# Substitutions in a nanobody against a signal recognition particle protein

The target is a Hyphomicrobiales protein annotated as signal recognition particle, possibly a single domain of it.

Target sequence: MNRILAIGLCLLASGPALAWDEAQRNTLARSLATLLASEAACELSYSQDAIRLFIDKQVPANDMQFPTELTNSLFFRAEELKEMSASQKTAHCHQIERIARSYSFIK

Starting nanobody, numbered sequentially rather than by an antibody scheme: QVQLQESGGGLVQAGSSLRLACAATGSIDRSFVLGWYRQAPGKQRGMVAIISYDGRTKYADSVKGRFTISRDNAKNTVYLQMNSLKPEDTATYYCHAVRLYLDDVTIKREDYWGQGTQVTVSS

Structure prediction before any mutation:
Amino acid sequence: MNRILAIGLCLLASGPALAWDEAQRNTLARSLATLLASEAACELSYSQDAIRLFIDKQVPANDMQFPTELTNSLFFRAEELKEMSASQKTAHCHQIERIARSYSFIK
Amino acid sequence: QVQLQESGGGLVQAGSSLRLACAATGSIDRSFVLGWYRQAPGKQRGMVAIISYDGRTKYADSVKGRFTISRDNAKNTVYLQMNSLKPEDTATYYCHAVRLYLDDVTIKREDYWGQGTQVTVSS
């Protein structure tokens, strides 16, 4: 008796590689809050078009909770940045410049 | 438009406790960070404690371990429990509501202040 071969239907084996959920929204919102609050703290000047492109690429257009999470995070990050020592600020701003450049926020 | 009403200030002896309350009314929502600031005569107004809608907190170093901020979101009310009070805690305490938000890609600030309540700690 021969075995019947498995069905050749290719179920999408790739679930979304980066499913948009509450955890991803919160992580991205907190990361963007750090970048944006660091513009003034690190004496940088970001491209507004690059910020729009970043949000358009990363955040679903209908997610209205992302602006709320971003707003909640901005003030706390701004307050935390004020407390950095000179060495902490140097290390932080060095990393911020690398990240901002990678997203074309700066040249 | 947000209105803030403080209560609970007074004159107490060192080592005593006080609890401040601030009721927020108007267009307050979950995007606002609530907090307490204080100002002694001849000094700048300084942060004492802040709290987000989801309960994240930050304290000034001078009050850590003695003061506790809490928030009742159903009542839009923020509290400051002040234990082990010192004469150095003497100040006018102000309730504050603030958000930093993006308008397009520009950071904007919207904040409101209460009228203040006096806390005096005698030796």

All structures and outcomes are computed rather than measured, with each effect judged by comparing predicted interfaces.

## Round 1: L100A

Leu100, in the binder's CDR3, rests against target Leu74 and Phe75. Shortening it to alanine is expected to reduce affinity, so the starting design remains the parent. Ala100 keeps Phe75 and gains a backbone hydrogen bond to target Thr71, but loses Leu74. A methyl group probably covers too little of this hydrophobic patch, despite new contacts elsewhere.

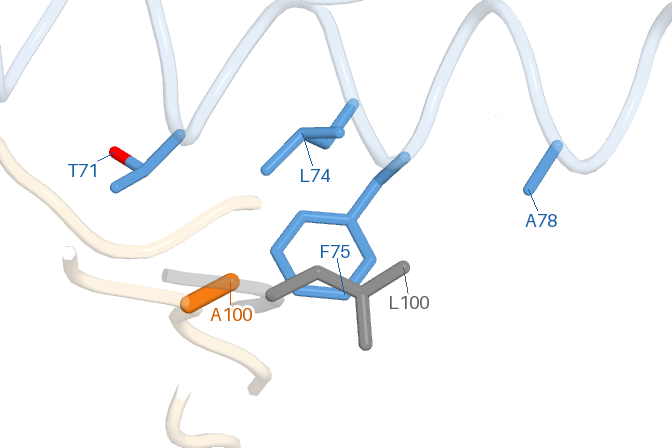
L100A, with the old side chain gray, the new one orange, and target Thr71, Leu74, Phe75 and Ala78 blue. Dashes in these pictures mark polar contacts in a single prediction; the description keeps to bonds found in a majority of the models.

## Round 2: Y101R

Arginine replaces CDR3 Tyr101, which lies against target Thr71. Predicted binding is about the same, and the parent stays. Arg101 only grazes Thr71, which suggests that the aromatic ring contributes little there.

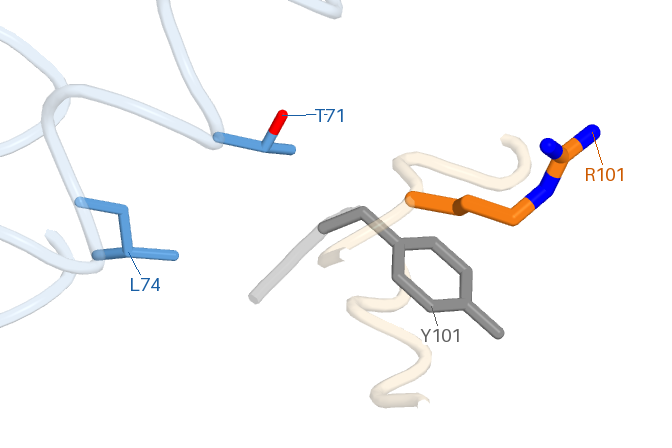
Y101R beside target Thr71 and Leu74.

## Round 3: I107V

CDR3 Ile107 contacts target Leu36 and becomes valine, one carbon smaller. Expected affinity is essentially unchanged, and the substitution is not kept. Val107 still reaches Leu36, so the extra carbon appears dispensable.

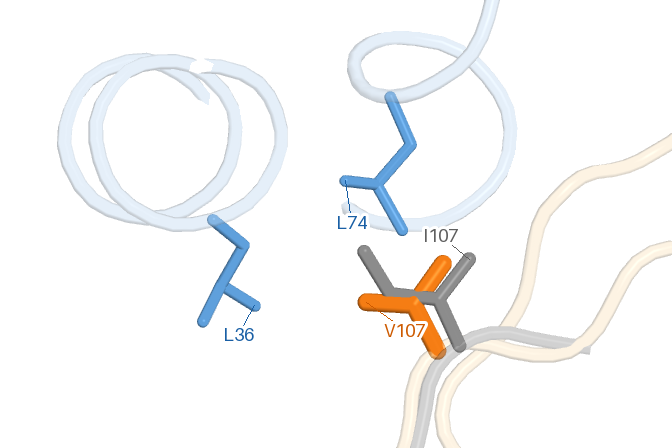
I107V with target Leu36 and Leu74.

## Round 4: L102Q

CDR3 Leu102, which sits against target Leu36 and Leu70, changes to glutamine. The variant is predicted to bind worse and is set aside. Gln102 makes only glancing contact with target Ile55, Leu70 and Thr71, and binder Ile107 also loses target Leu36. A polar amide is probably a poor substitute for leucine among these nonpolar side chains.

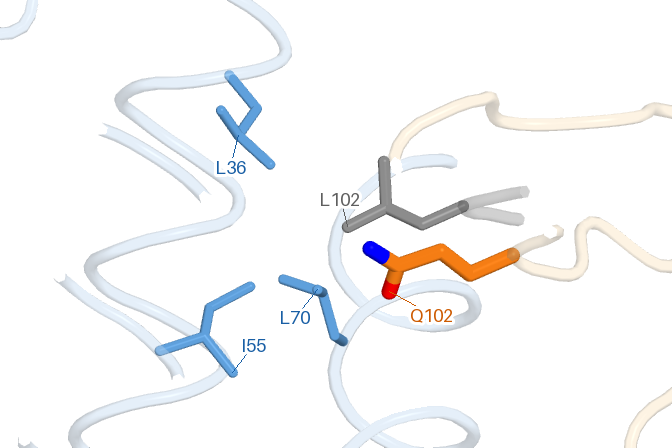
L102Q near target Leu36, Ile55 and Leu70.

## Round 5: K58G/Y101T

CDR2 Lys58 lies along target Phe76 and Glu79 and forms a salt bridge with Glu83. It becomes glycine, while binder Tyr101, against target Thr71, becomes threonine. The pair is expected to enhance affinity, and this design becomes the parent.

Gly58 and Thr101 only skim the target. However, binder Tyr37 now hydrogen-bonds to target Glu79, and binder Met47 and Ile50 also meet that glutamate, while binder Leu102 and Ile107 leave target Leu36. Removing the long lysine may let the nanobody's framework settle against the helix, outweighing the lost salt bridge, though neither substitution is tested alone.

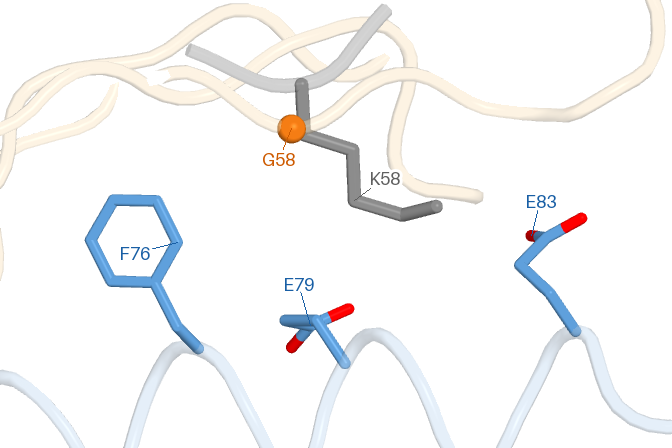
K58G with target Phe76, Glu79 and Glu83.

## Round 6: V98F/D104N

In CDR3, Val98 contacts target Phe75 and becomes phenylalanine, while Asp104, salt-bridged to target Arg52, becomes neutral asparagine. The result is a large predicted loss, and the parent stands. The binder cannot be placed reliably, so there are no new contacts to read. Crowding at Phe75, loss of the charge pair, or both could be responsible.

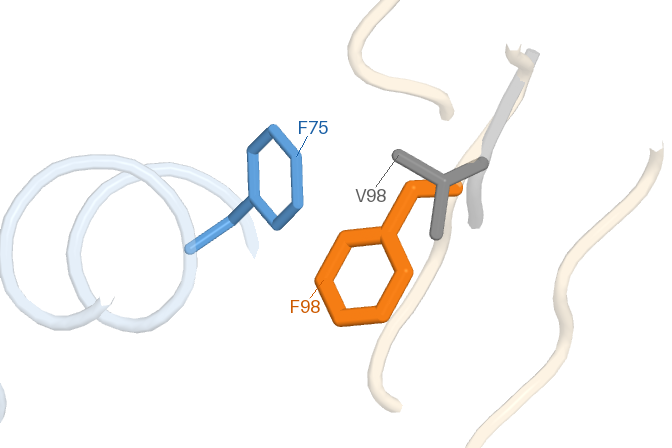
V98F beside target Phe75.

## Round 7: T101S/I107L

In the parent's CDR3, Thr101 brushes target Thr71 and Ile107 now leans on target Leu74. With serine and leucine in their places, the design underperforms in silico and is dropped. Ser101 remains marginal, Leu107 only skims Thr71 and Leu74, and binder Leu102 loses target Pro67. Both substitutions remove a beta-branched side chain, which may alter how the loop sits, but their effects cannot be separated.

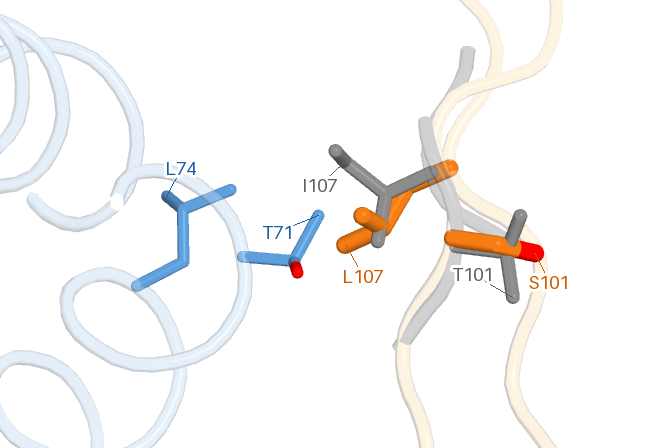
I107L and T101S with target Thr71 and Leu74.

## Round 8: R56K

CDR2 Arg56 rests on target Phe76, close to the like charges of target Arg30 and Arg77. Lysine here makes no appreciable difference to predicted affinity, so arginine stays. Lys56 keeps the Phe76 contact and is no longer close to those arginines, suggesting that their repulsion costs little.

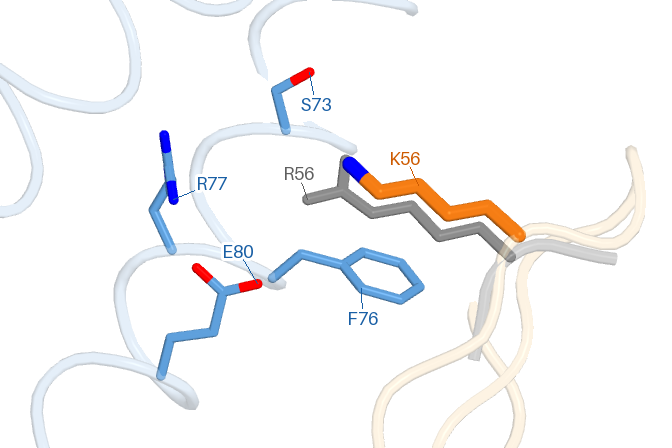
R56K among target Ser73, Phe76, Arg77 and Glu80.

## Round 9: R56W/R109M

Tryptophan replaces binder Arg56 at target Phe76, and methionine replaces CDR3 Arg109, which scarcely reaches target Phe75. Together they are predicted to weaken binding greatly, and neither is kept. No dependable arrangement of the complex emerges. The bulky indole may not fit, or Arg109 may support the loop's shape, but no contacts are available to decide.

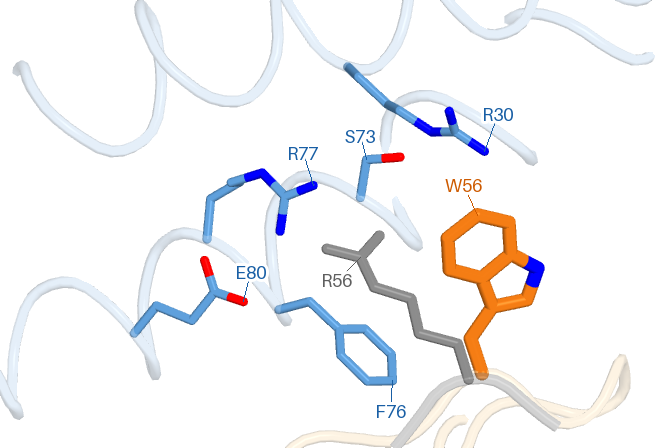
R56W with target Arg30, Ser73, Phe76, Arg77 and Glu80.

## Round 10: I51L/G58R

CDR2 Ile51 and Gly58, both at the fringe of target Phe76, become leucine and arginine. This is a predicted loss, and the parent is retained. Leu51 stays peripheral, while Arg58 contacts Phe76 and forms a salt bridge with target Glu80. Elsewhere, the backbone hydrogen bond between binder Asp61 and target Glu83 disappears, and binder Leu100 loses target Leu74. A long side chain at 58 may shift the binder away from more useful contacts, although Leu51 could contribute.

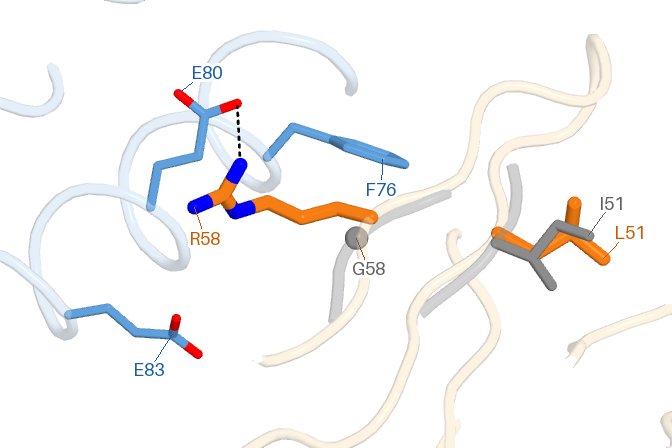
G58R and I51L near target Phe76, Glu80 and Glu83.

## Round 11: I51S/L100Y

Binder Ile51, at the edge of target Phe76, becomes serine. Tyrosine replaces binder Leu100, which contacts target Thr71, Leu74 and Phe75 and has a backbone hydrogen bond to Thr71. The variant is predicted to bind far worse and is discarded. Its placement is too uncertain to assign contacts. Tyrosine may be too large for the leucine's site, and serine may undermine the nanobody's own packing beneath CDR2.

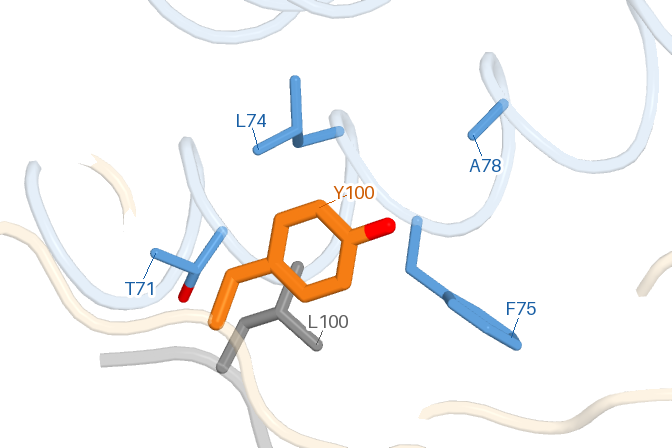
L100Y with target Thr71, Leu74, Phe75 and Ala78.

## Round 12: V33Y

CDR1 Val33 sits against target Phe75 and Phe76. Exchanging it for tyrosine is expected to reduce affinity sharply, so the parent stays. The prediction yields no trustworthy binding position. Since this is the only substitution, a likely explanation is that the space beside the two target rings cannot accommodate a third.

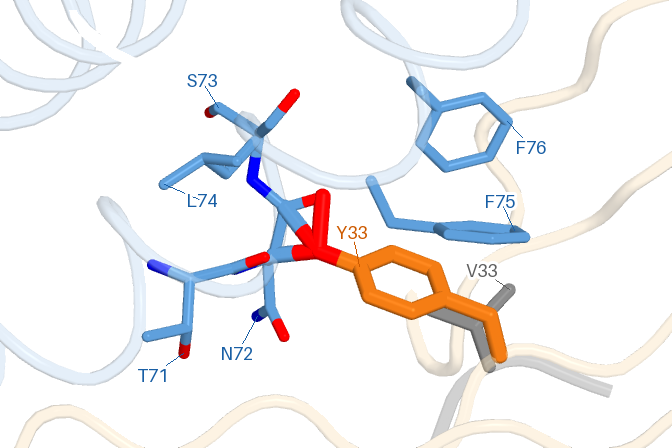
V33Y alongside target residues Thr71 through Phe76.

## Round 13: R56F/G58I

Binder Arg56 lies on target Phe76, which binder Gly58 only brushes, and they become phenylalanine and isoleucine respectively. The pair underperforms the parent in silico and is not carried forward. Phe56 keeps Phe76, and Ile58 contacts target Phe76, Glu79 and Glu80, while binder Met47 moves from target Glu79 to Glu83. Bulk at 58 may again disturb the framework's fit, though the effect of Phe56 is not isolated.

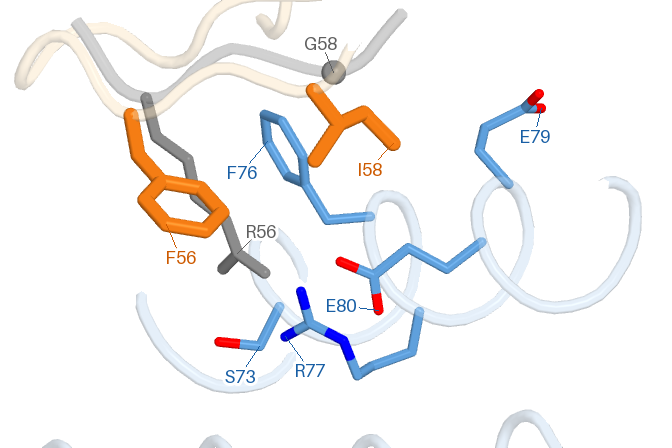
R56F and G58I with target Ser73, Phe76, Arg77, Glu79 and Glu80.

## Round 14: R30Q/T57F

The binder's Arg30, in CDR1, has no consistent target contact in the parent, and CDR2 Thr57 only grazes target Phe76. With glutamine and phenylalanine at these positions, predicted binding is level with the parent, which is kept. Neither new side chain engages the target further. Binder Arg56 gains a salt bridge to target Glu69 and a hydrogen bond to target Ser73, without evident benefit.

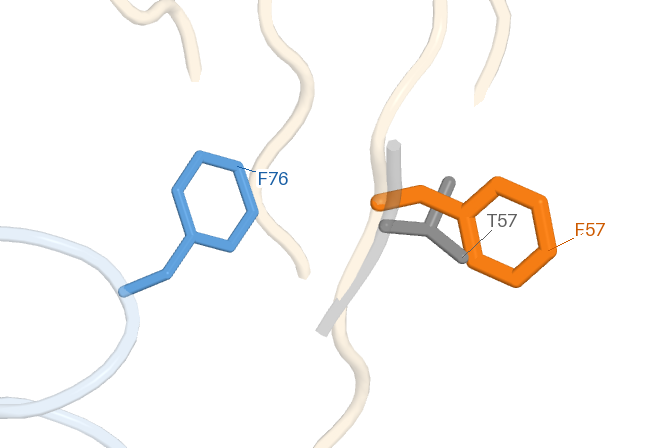
T57F beside target Phe76.

## Round 15: V33I

Binder Val33, against target Phe75 and Phe76, grows by one carbon to isoleucine. This is predicted to strengthen binding, and the variant becomes the parent. Ile33 keeps both phenylalanines and also reaches target Asn72, while binder Arg56 gains a hydrogen bond to target Ser73. That bond also appears in variants with no predicted gain, so better filling of space is the likelier cause. There seems to be room for an extra methyl group but not for a tyrosine ring.

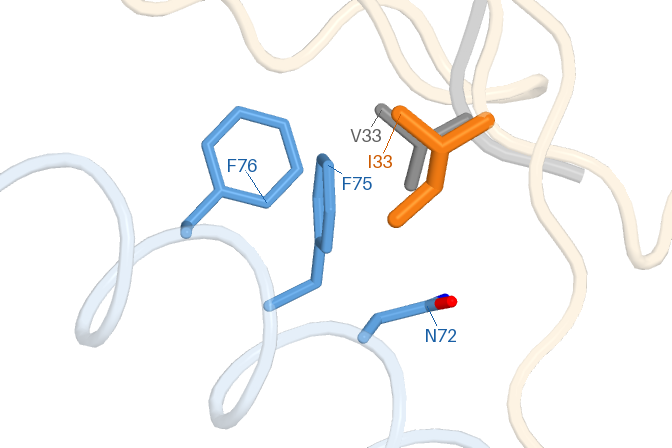
V33I with target Asn72, Phe75 and Phe76.

## Round 16: R30E/S31N

In CDR1, Arg30 lacks a stable partner and Ser31 lightly touches target Asn72. Changing them to glutamate and asparagine leaves expected affinity about where it is, and the parent is unchanged. Asn31 hydrogen-bonds to target Thr68, which Glu30 just reaches. A polar contact at the rim may do little more than replace one with water.

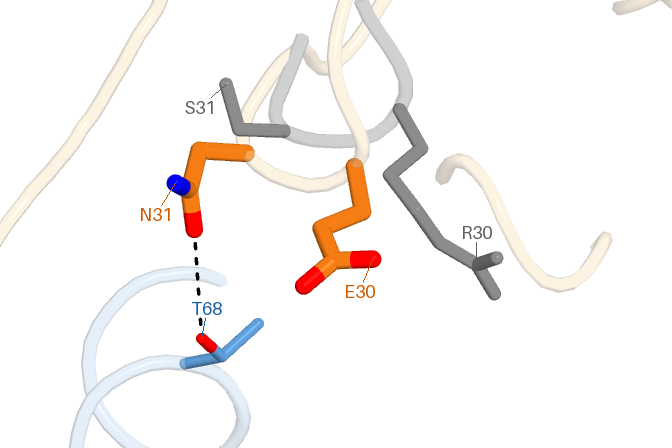
S31N and R30E near target Thr68.

## Round 17: I50L/V105Q

CDR2 Ile50, in contact with target Phe75, Phe76 and Glu79, becomes leucine. CDR3 Val105, nestled against target Gln48, Ile51 and Arg52, becomes glutamine. A large predicted loss follows, and the pair is rejected.

Leu50 retains the same partners, whereas Gln105 has no lasting hold on the target. Binder Leu100 also loses its backbone hydrogen bond to target Thr71, and binder Leu102 loses target Leu70. This pattern suggests that the polar glutamine loosens CDR3, though a contribution from Leu50 cannot be excluded.

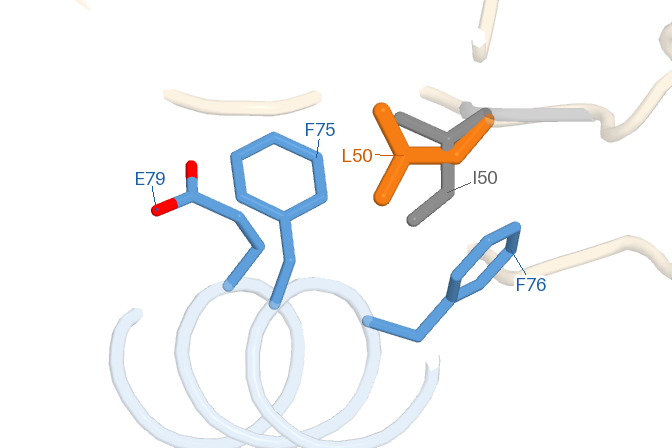
I50L with target Phe75, Phe76 and Glu79, the old binder overlaid on the new pose.

## Round 18: S31F/S52M

Binder Ser31, at the margin of target Asn72, becomes phenylalanine, and CDR2 Ser52, against target Phe76, becomes methionine. The design is predicted to bind much worse, so the parent stays. The modelled complex is too uncertain to interpret. Either larger side chain could crowd the target helix.

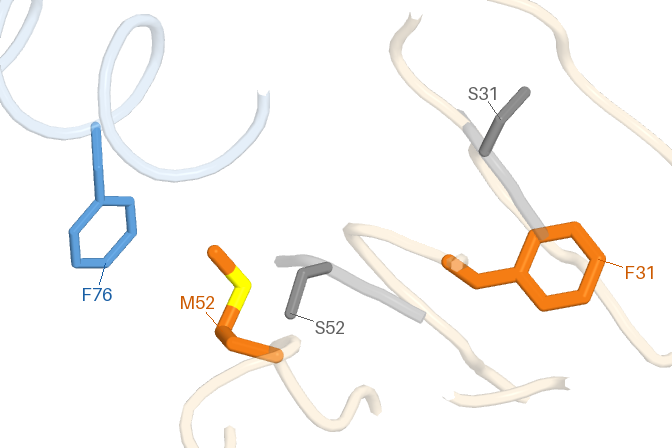
S52M and S31F with target Phe76.

## The final design

The best design is the parent from round 15, which carries V33I/K58G/Y101T. It is predicted to bind far better than the starting nanobody, and its interface is modelled with confidence.

Final sequence: QVQLQESGGGLVQAGSSLRLACAATGSIDRSFILGWYRQAPGKQRGMVAIISYDGRTGYADSVKGRFTISRDNAKNTVYLQMNSLKPEDTATYYCHAVRLTLDDVTIKREDYWGQGTQVTVSS

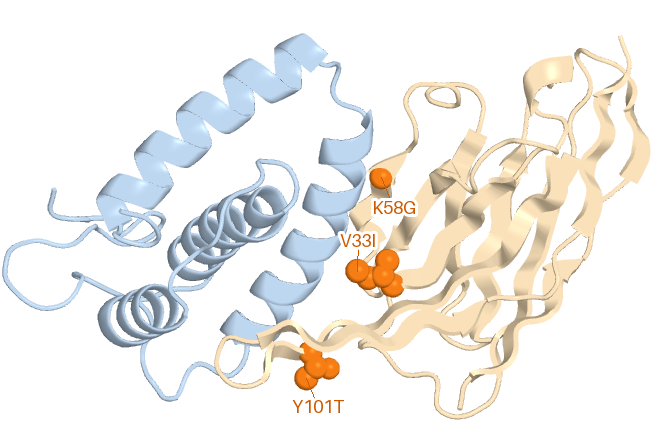
The whole final complex, with the target pale blue, the binder pale orange and the side chains that differ from the start as orange spheres.

## What this target wants from a binder

The predictions favor closely fitted, mostly aliphatic side chains around target Phe75 and Phe76. Binder Ile33 and Ile50 touch both rings, His96, Val98 and Leu100 meet Phe75, and Ser52 and Arg56 meet Phe76. The clearest preferences are isoleucine over valine or tyrosine at binder position 33, and leucine over alanine at 100.

Glycine appears favored at binder position 58, although every change there comes with a second substitution. It may let framework Tyr37 and Met47 reach target Glu79. Designs with lysine, arginine or isoleucine at 58 fare worse in silico, even where that residue forms a salt bridge.

Along CDR3, the predictions favor keeping the nonpolar contacts: Leu102 on target Pro67 and Leu70, Val105 beside target Ile51, and Ile107 on target Leu74. Binder Asp104 pairs with target Arg52, though the value of that bridge is not tested alone. Binder positions 30, 57 and 101 look more tolerant, and 56 accepts lysine.

The predictions argue against glutamine in place of binder Leu102, and probably Val105, and against much larger side chains facing the two target phenylalanines. Every variant that cannot be placed reliably introduces an aromatic residue, although only V33Y isolates that effect. Snug packing appears to matter more here than added hydrogen bonds or salt bridges at the rim.